Minibinder mutations against an SCP domain-containing protein

The site on this SCP domain-containing protein from Magnoliopsida posed a mixed chemical problem. Aromatic rings and prolines, which favor nonpolar cover, lay among basic side chains and polar loop groups, which are costly to bury without a partner. An 80-residue minibinder had to accommodate both along two helices. All structures and outcomes here were a prediction model's view of the interface, not laboratory measurements.

Target sequence: MAMAIATITTLNFHLSKGYETNNQMIQQFLEVQNQARKEVDIPPLKWDPKLATYARAYSNQRRGDCNLVHSSGPFGENIFWGQGNKWSVRDAVAQWVQEGVNYHHESNLCSSQDCTHYTQIVWRTTKNVGCAKVICNSGDTFITCEYYPHGNYVGARPY

Starting binder: QLSEKEKERIRKDIELAKEILEDSKEDLKETQEKIAELAKKGDPKSKRMLRYYKQMESYLKGHIERTKMFIVIRQLMLAQ

Backbone model:
Amino acid sequence: MAMAIATITTLNFHLSKGYETNNQMIQQFLEVQNQARKEVDIPPLKWDPKLATYARAYSNQRRGDCNLVHSSGPFGENIFWGQGNKWSVRDAVAQWVQEGVNYHHESNLCSSQDCTHYTQIVWRTTKNVGCAKVICNSGDTFITCEYYPHGNYVGARPY
Amino acid sequence: QLSEKEKERIRKDIELAKEILEDSKEDLKETQEKIAELAKKGDPKSKRMLRYYKQMESYLKGHIERTKMFIVIRQLMLAQ
């Protein structure tokens, strides 16, 4: 009885997870970024399927080498590489948002090597985001987010 | 020379960029309309929103030019 109940619960969890994967991944991409934007009082990003299509096409192009190289498209772009296949989209976005602890708004300066993933996320005039996750041929994780209109203009404040 | 698989990807990127370009032109038009409306007002809130929309206009114009250049460059790549 107890083992049968646990087995049924485990099976239902796997089926539910399969049905919600695409929409849940979109929400995972949005929730962390929009929480960061809410903390600085700017409007939330909206998901854009066209940006997501571009991000997926680019991420698929990178599957062969998984190199952390920008696509040179007309959008703002955050890219992530992680060794292995267990990196969630929340992990990648959280790492980008965490750069904010080193961003000093009054001076518009970064006290670390790079805050530009964070500043793009909280760029006030950026309206849309679209993202994708792929597993590279190496087994590593590559994640791309595209932002429209792009931010991170040199010398300009994100907010 | 590009492979056929590479050419197909570039063609899809061009088509997507053309759609985004038209969306961006619409966004610019709407932004310019809001600028015109706000320019008629003098209260502090309207002045702050006017600066925001003028900044948005500048960034949208830049995006439109970058998207046009993206398309032209890829069209030239396919012509070879």

Each candidate added mutations to the current lead, initially the starting binder, and was compared with it. Mutated positions 9 to 27 lay in the binder's first helix, and 52 to 74 in its second.

Against the target, p.Ile20Phe + p.Tyr59Asp was predicted to perform better than the starting binder. Binder Ile20 had touched target Lys50 and Phe75, and the larger phenylalanine also reached Leu51 and Tyr148. Binder Tyr59 had rested on target Thr125 and Tyr153, whereas aspartate hydrogen-bonded to Trp123, Thr125 and, through a backbone contact, Tyr153. A ring among nonpolar groups and an acceptor among loop donors could both have helped. This candidate became the current lead.

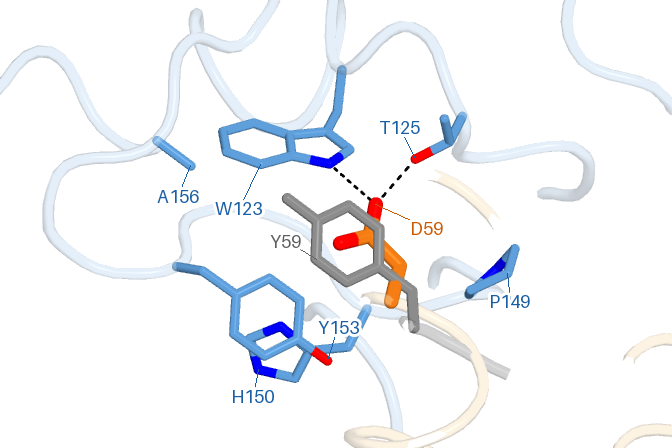
Binder p.Tyr59Asp near target Trp123, Thr125 and Tyr153, with the old side chain gray, the new one orange and target residues blue. Each close-up shows one of several predicted models, with close polar atoms joined by dashes; only those that persist from model to model count as bonds in the text.

With p.Gln55Asn + p.Arg66Lys, the predicted interaction was preserved. Binder residue 55 moved its contact from target Thr125 to Arg124. Lysine at 66 still lay against target Pro74 and His150 but lost arginine's hydrogen bond to His150, which therefore seemed dispensable. The lead was unchanged.

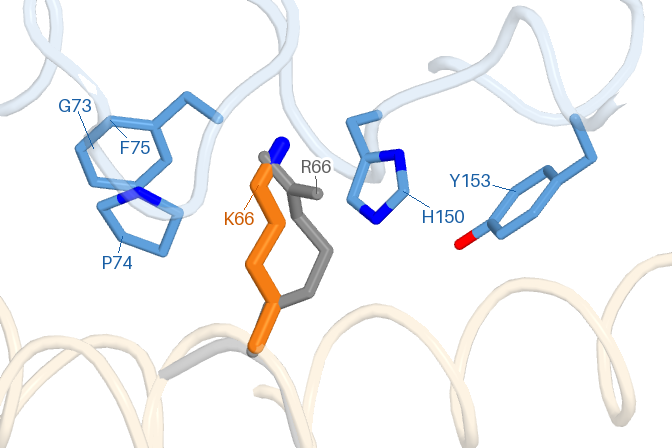
Binder p.Arg66Lys beside target Pro74 and His150.

The verdict on p.Ser24Tyr + p.Met56Thr was a severely impaired binder in the prediction. Binder Ser24 had hydrogen-bonded to target Tyr148, and Met56 had covered target Thr125 and Lys127. The candidate could not be placed reliably, so crowding by tyrosine and lost reach with threonine remained conjectures.

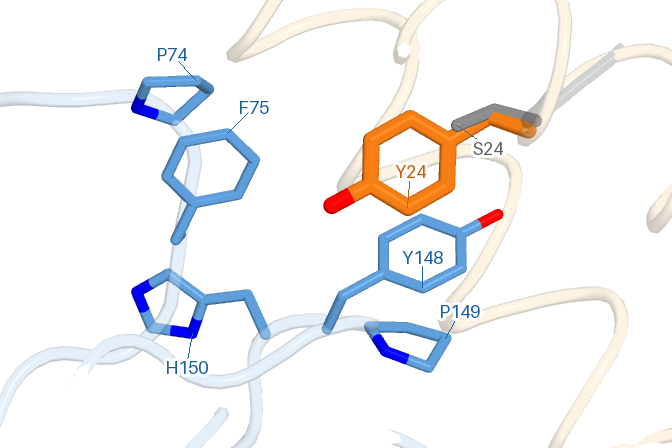
Binder p.Ser24Tyr, overlaid on the lead's pose, near target Tyr148 and Pro149.

The pair p.Phe20Glu + p.Asp59Glu made predicted binding much worse. No dependable arrangement emerged. Glutamate at 20 would have brought charge to the patch around target Leu51 and Phe75, while the extra methylene at 59 may have overshot target Trp123 and Thr125.

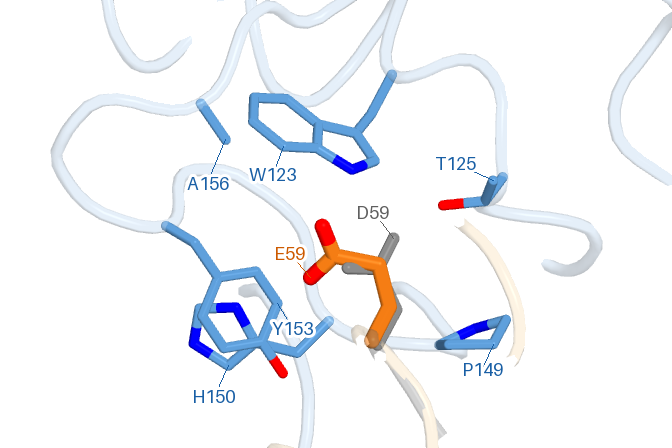
Binder p.Asp59Glu near target Trp123, Thr125 and Tyr153.

The combination p.Phe20His + p.Arg66His was expected to weaken the complex greatly. Histidine at 20 retained target Phe75 and Tyr148 but not Lys50 or Leu51, and histidine at 66 kept target Pro74 but lost His150. Imidazole was probably too small and polar to replace phenylalanine, and too short to replace arginine.

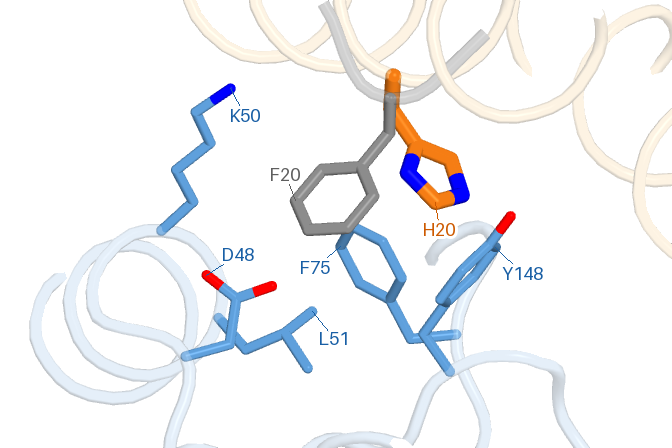
Binder p.Phe20His among target Lys50, Leu51, Phe75 and Tyr148.

Candidate p.Leu16Met + p.Arg66Lys was predicted to perform worse than the current lead. Methionine at 16 kept target Tyr54 but exchanged Lys50 for Phe75, and binder Arg9 and Asp13 lost hold of target Gln61 and Tyr54, respectively. Lys66 again lacked the hydrogen bond to target His150. Since that lysine had been tolerated earlier, suspicion fell on the flexible methionine, although it was never tried alone.

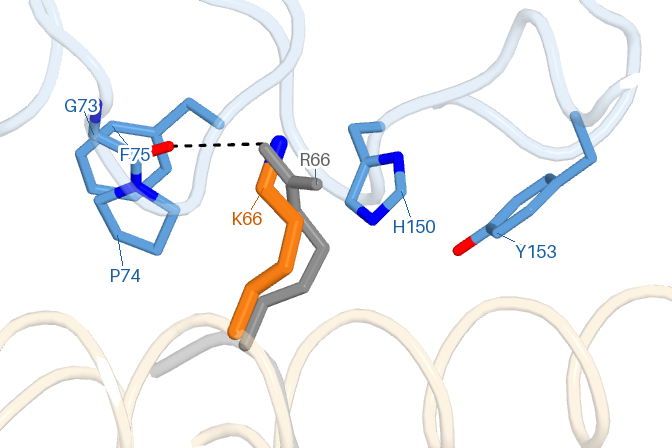
Binder p.Arg66Lys near target Gly73, Pro74 and His150.

With p.Asp27Asn + p.Asp59Lys, the modelled interaction was sharply weakened. Binder Asp27 had formed a salt bridge with target Lys127 and a hydrogen bond with Tyr148. Neutralizing it while reversing the charge at 59 plausibly suited this basic region poorly, but the model found no credible placement to inspect.

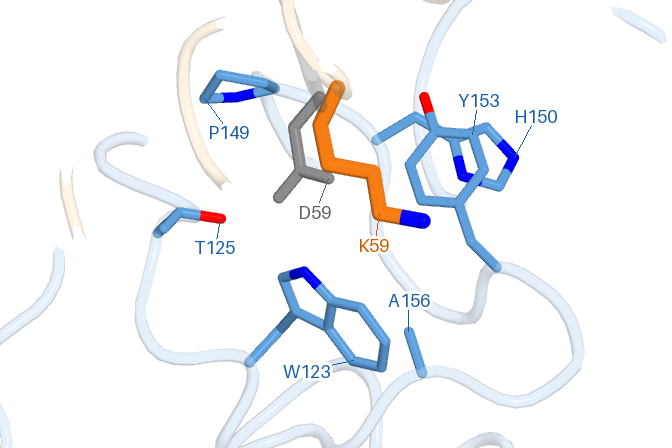
Binder p.Asp59Lys, overlaid on the lead's pose, near target Trp123, Thr125 and Tyr153.

For p.Glu19His + p.Phe70Ile, the computed verdict was a badly impaired binder. Histidine at 19 leaned on target Lys50, which glutamate had only grazed, and binder Asp23 lost its salt bridge to that lysine. Isoleucine at 70 met target Gly73 and Pro74 as phenylalanine had. The broken ion pair may have mattered, as might the loss of a flat ring over proline.

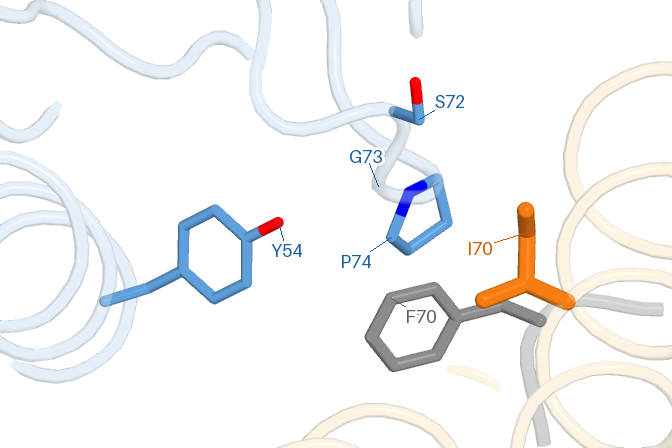
Binder p.Phe70Ile beside target Gly73 and Pro74.

Together, p.Asp23Gly + p.Met56Ala made predicted binding worse. Glycine at 23 gave up the salt bridge to target Lys50, and alanine at 56 touched target Thr125 but no longer Lys127. Both removed interacting atoms, and glycine may also have loosened the first helix.

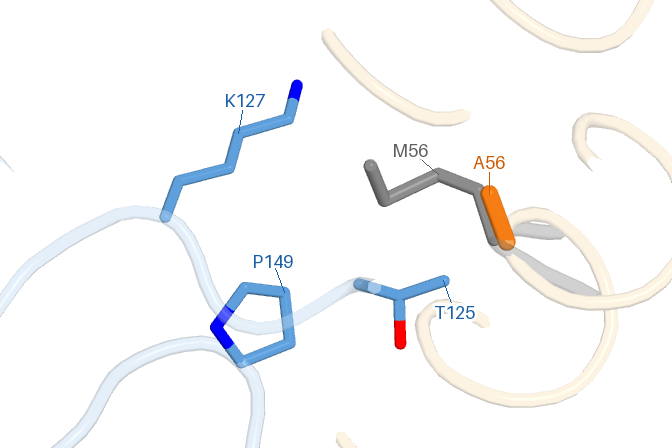
Binder p.Met56Ala near target Thr125 and Lys127.

The pair p.Gln55Glu + p.Arg74Gln was expected to strengthen the complex. Binder Gln55 had lain against target Thr125, whereas glutamate formed a salt bridge with Arg124. Binder Arg74 had only brushed target Ser71 and Ser72, and its replacement had no lasting contact. The new ion pair was the more visible explanation, but both mutations made the binder less positive, which may have suited the basic site. This candidate became the current lead.

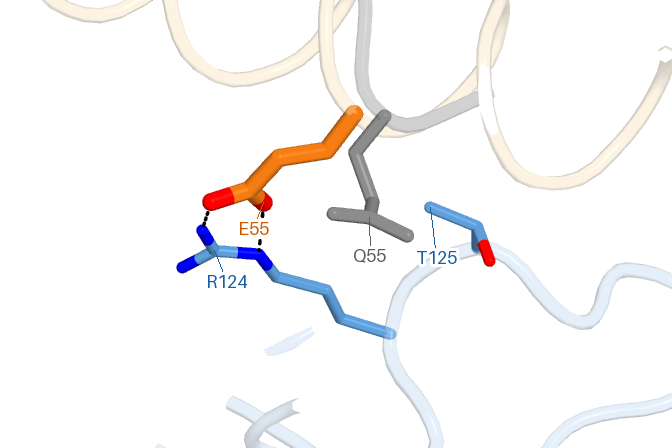
Binder p.Gln55Glu beside target Arg124 and Thr125.

Against the target, p.Tyr52Met + p.Phe70Asn was predicted to perform far worse than the current lead. Binder Tyr52 had lain against target Arg124, and Phe70 over target Ser72, Gly73 and Pro74. The candidate's position was too uncertain to read, but it had probably lost useful flat surfaces toward both ends of the second helix.

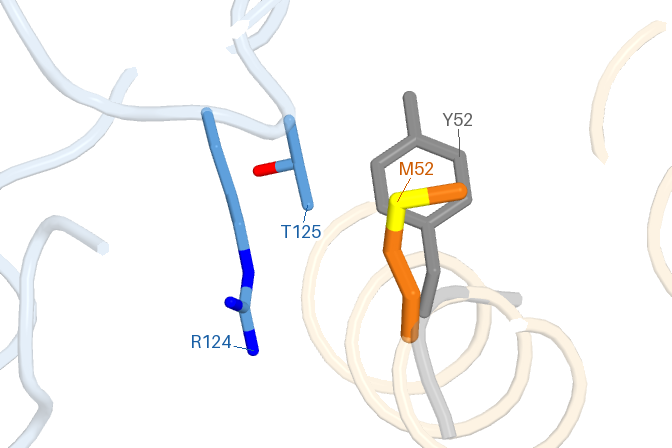
Binder p.Tyr52Met, overlaid on the lead's pose, near target Arg124 and Thr125.

With p.Asp59Ser + p.His63Asp, the predicted interaction was weakened. Serine at 59 kept the backbone hydrogen bond with target Tyr153 but lost Trp123 and Thr125. Aspartate at 63 still bonded to the target's His150 backbone, yet lost histidine's bond to the Pro74 backbone and its contact with Phe75 and Tyr148. Both replacements seemed too short, and aspartate could not donate to a carbonyl.

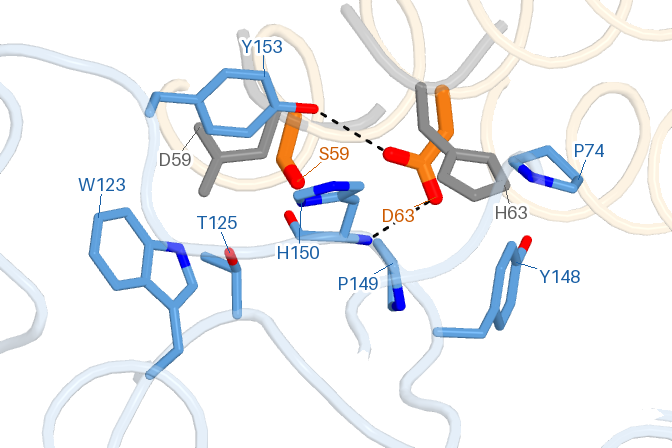
Binder p.Asp59Ser + p.His63Asp among target Pro74, Trp123, Thr125, His150 and Tyr153.

The verdict on p.Phe20Leu + p.Asp59Lys was a heavily impaired binder in the model. Leucine at 20 reached target Lys50 and Phe75 but not Leu51 or Tyr148, much like the original isoleucine. Lysine at 59 lay on target Pro149 and Tyr153 without aspartate's hydrogen bonds. Poorer filling and lost polar pairing probably both contributed.

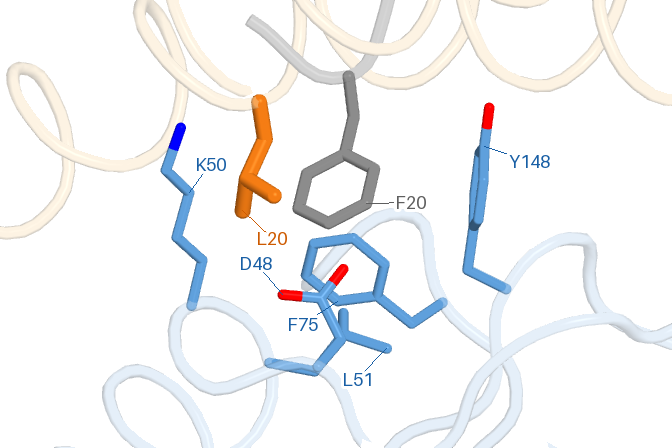
Binder p.Phe20Leu among target Lys50, Leu51, Phe75 and Tyr148.

The combination p.Glu55Gln + p.Asp59Tyr made predicted binding worse. Both positions reverted to their starting residues. Glutamine at 55 lost the salt bridge to target Arg124, and tyrosine at 59 covered target Trp123, Thr125 and Tyr153 without hydrogen-bonding to them. Surface contact apparently could not replace what the acids supplied.

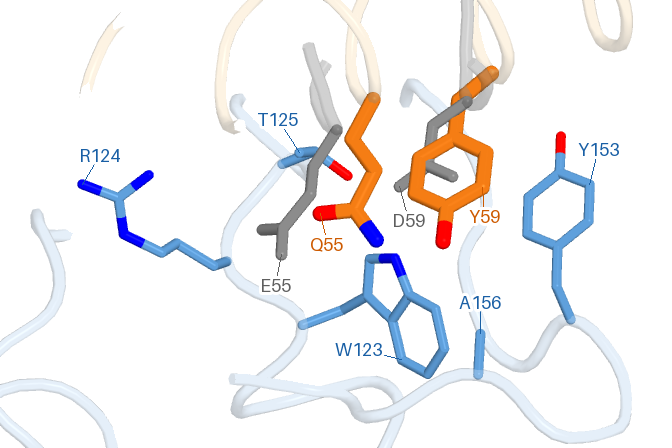
Binder p.Glu55Gln + p.Asp59Tyr near target Trp123, Arg124, Thr125 and Tyr153.

Candidate p.Asp13Glu + p.Ser24Tyr was expected to weaken the complex drastically. Binder Asp13 had touched target Tyr54, and Ser24 had sat within hydrogen-bonding distance of target Tyr148. As before with tyrosine at 24, no trustworthy placement resulted, suggesting too little room for a ring, although the glutamate could not be excluded.

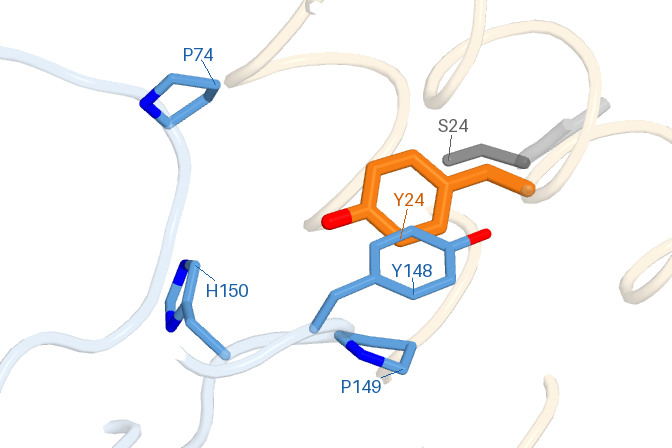
Binder p.Ser24Tyr near target Tyr148 and Pro149.

Against the target, p.Glu19Asp + p.Leu60Phe was predicted to perform much worse than the current lead. Aspartate at 19 kept the salt bridge to target Lys50, and phenylalanine at 60 met target Pro149 as leucine had. These contacts did not explain the decline. Elsewhere, binder His63 lost its bond to the target's His150 backbone and binder Asp13 left target Tyr54, perhaps because the bulkier ring shifted the helices.

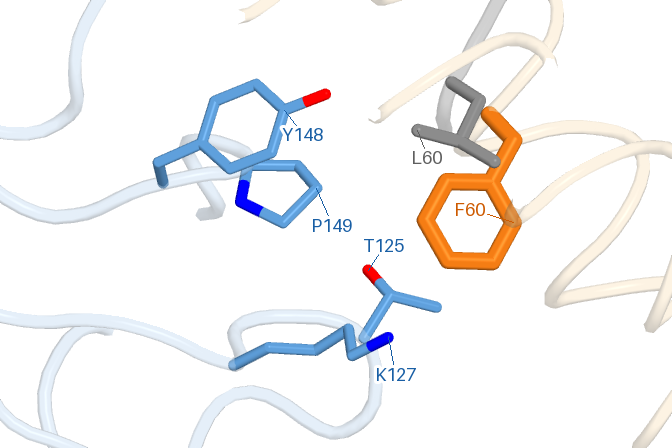
Binder p.Leu60Phe near target Lys127, Tyr148 and Pro149.

With p.Phe20Trp + p.Gly62Leu, the computed interaction was weakened. Tryptophan at 20 kept target Phe75 but traded Lys50, Leu51 and Tyr148 for Tyr54 and Pro74, while binder Asp13 and Leu16 lost their contacts with that target helix. Leucine at 62 settled against target Tyr153, which glycine had scarcely reached. The indole seemed too large for phenylalanine's place, although the leucine's share was unknown.

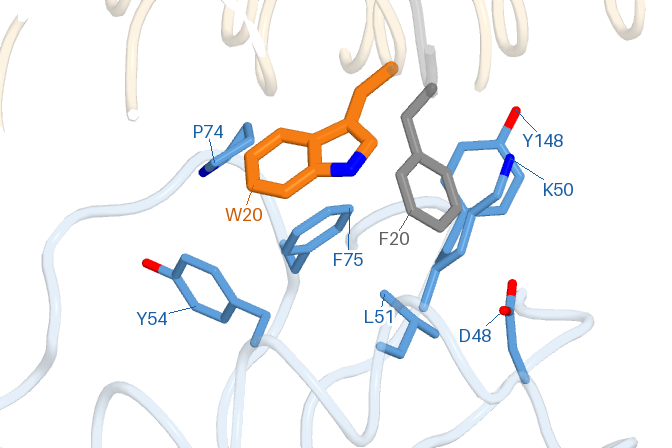
Binder p.Phe20Trp among target Lys50, Leu51, Tyr54, Pro74 and Phe75.

For p.Arg9Gln + p.His63Gln, the predicted verdict was an improved binder. Glutamine at 9 lost arginine's hydrogen bond to target Gln61. Glutamine at 63 kept histidine's bonds to the target's Pro74 and His150 backbone and stayed against Tyr148 and Pro149, though not Phe75. The contacts showed no obvious gain. A flexible amide may have met the backbone more comfortably, or reduced positive charge may have helped. This candidate became the current lead.

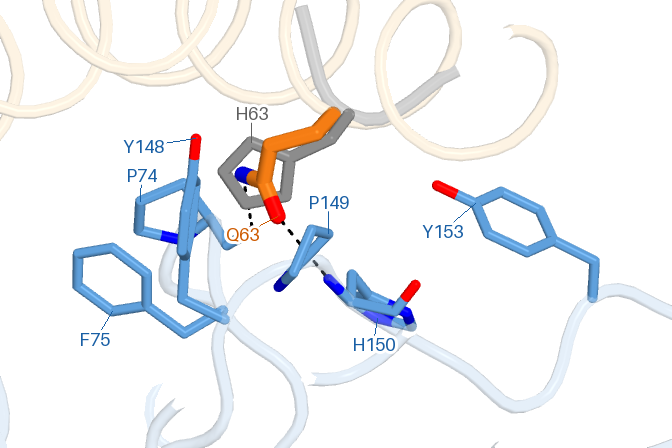
Binder p.His63Gln among target Pro74, Tyr148, Pro149 and His150.

Together, p.Ser24Lys + p.Asp27Glu made predicted binding far worse. The model could not settle on an arrangement. Lysine at 24 plausibly crowded target Tyr148, as tyrosine may have, and glutamate at 27 may have been too long to engage both target Lys127 and Tyr148 as aspartate had.

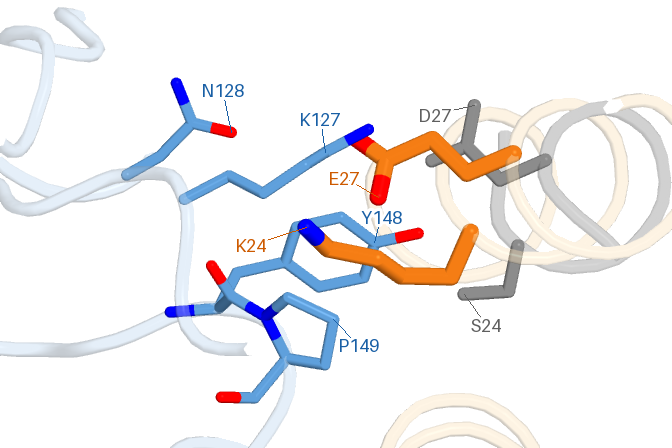
Binder p.Ser24Lys + p.Asp27Glu, overlaid on the lead's pose, near target Lys127 and Tyr148.

The best design overall carried p.Arg9Gln + p.Ile20Phe + p.Gln55Glu + p.Tyr59Asp + p.His63Gln + p.Arg74Gln. It was predicted to bind far better than the starting binder, with a confidently modelled interface.

Final binder: QLSEKEKEQIRKDIELAKEFLEDSKEDLKETQEKIAELAKKGDPKSKRMLRYYKEMESDLKGQIERTKMFIVIQQLMLAQ

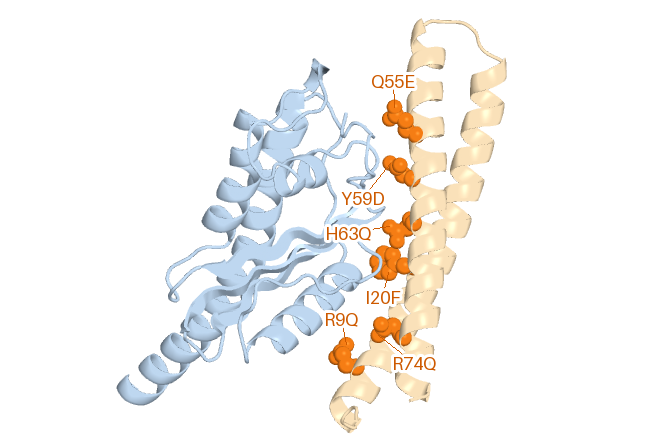
The final complex, with the target pale blue, the binder pale orange and side chains differing from the start as orange spheres.

Because mutations came in pairs, preferences at single positions remained inferences. On the binder's first helix, the predictions favored phenylalanine at 20 against target Lys50, Leu51, Phe75 and Tyr148, with leucine at 16 on target Tyr54 and a small serine at 24 beside target Tyr148. They also favored acids facing the target's basic residues: binder Glu19 and Asp23 for Lys50, binder Asp27 for Lys127, and binder Glu55 for Arg124.

On the second helix, they favored aspartate at 59 for hydrogen bonds to target Trp123 and Thr125, and glutamine at 63 to bridge the target's Pro74 and His150 backbone. Binder Tyr52, Met56, Leu60 and Phe70 supplied the surrounding packing, while arginine and lysine both seemed acceptable at 66. The changes to avoid, by these predictions, were bulk at 24 or 60, smaller, polar or oversized residues at 20, replacement of Asp59 even by glutamate, and removal of the acids paired with the target's lysines and arginine.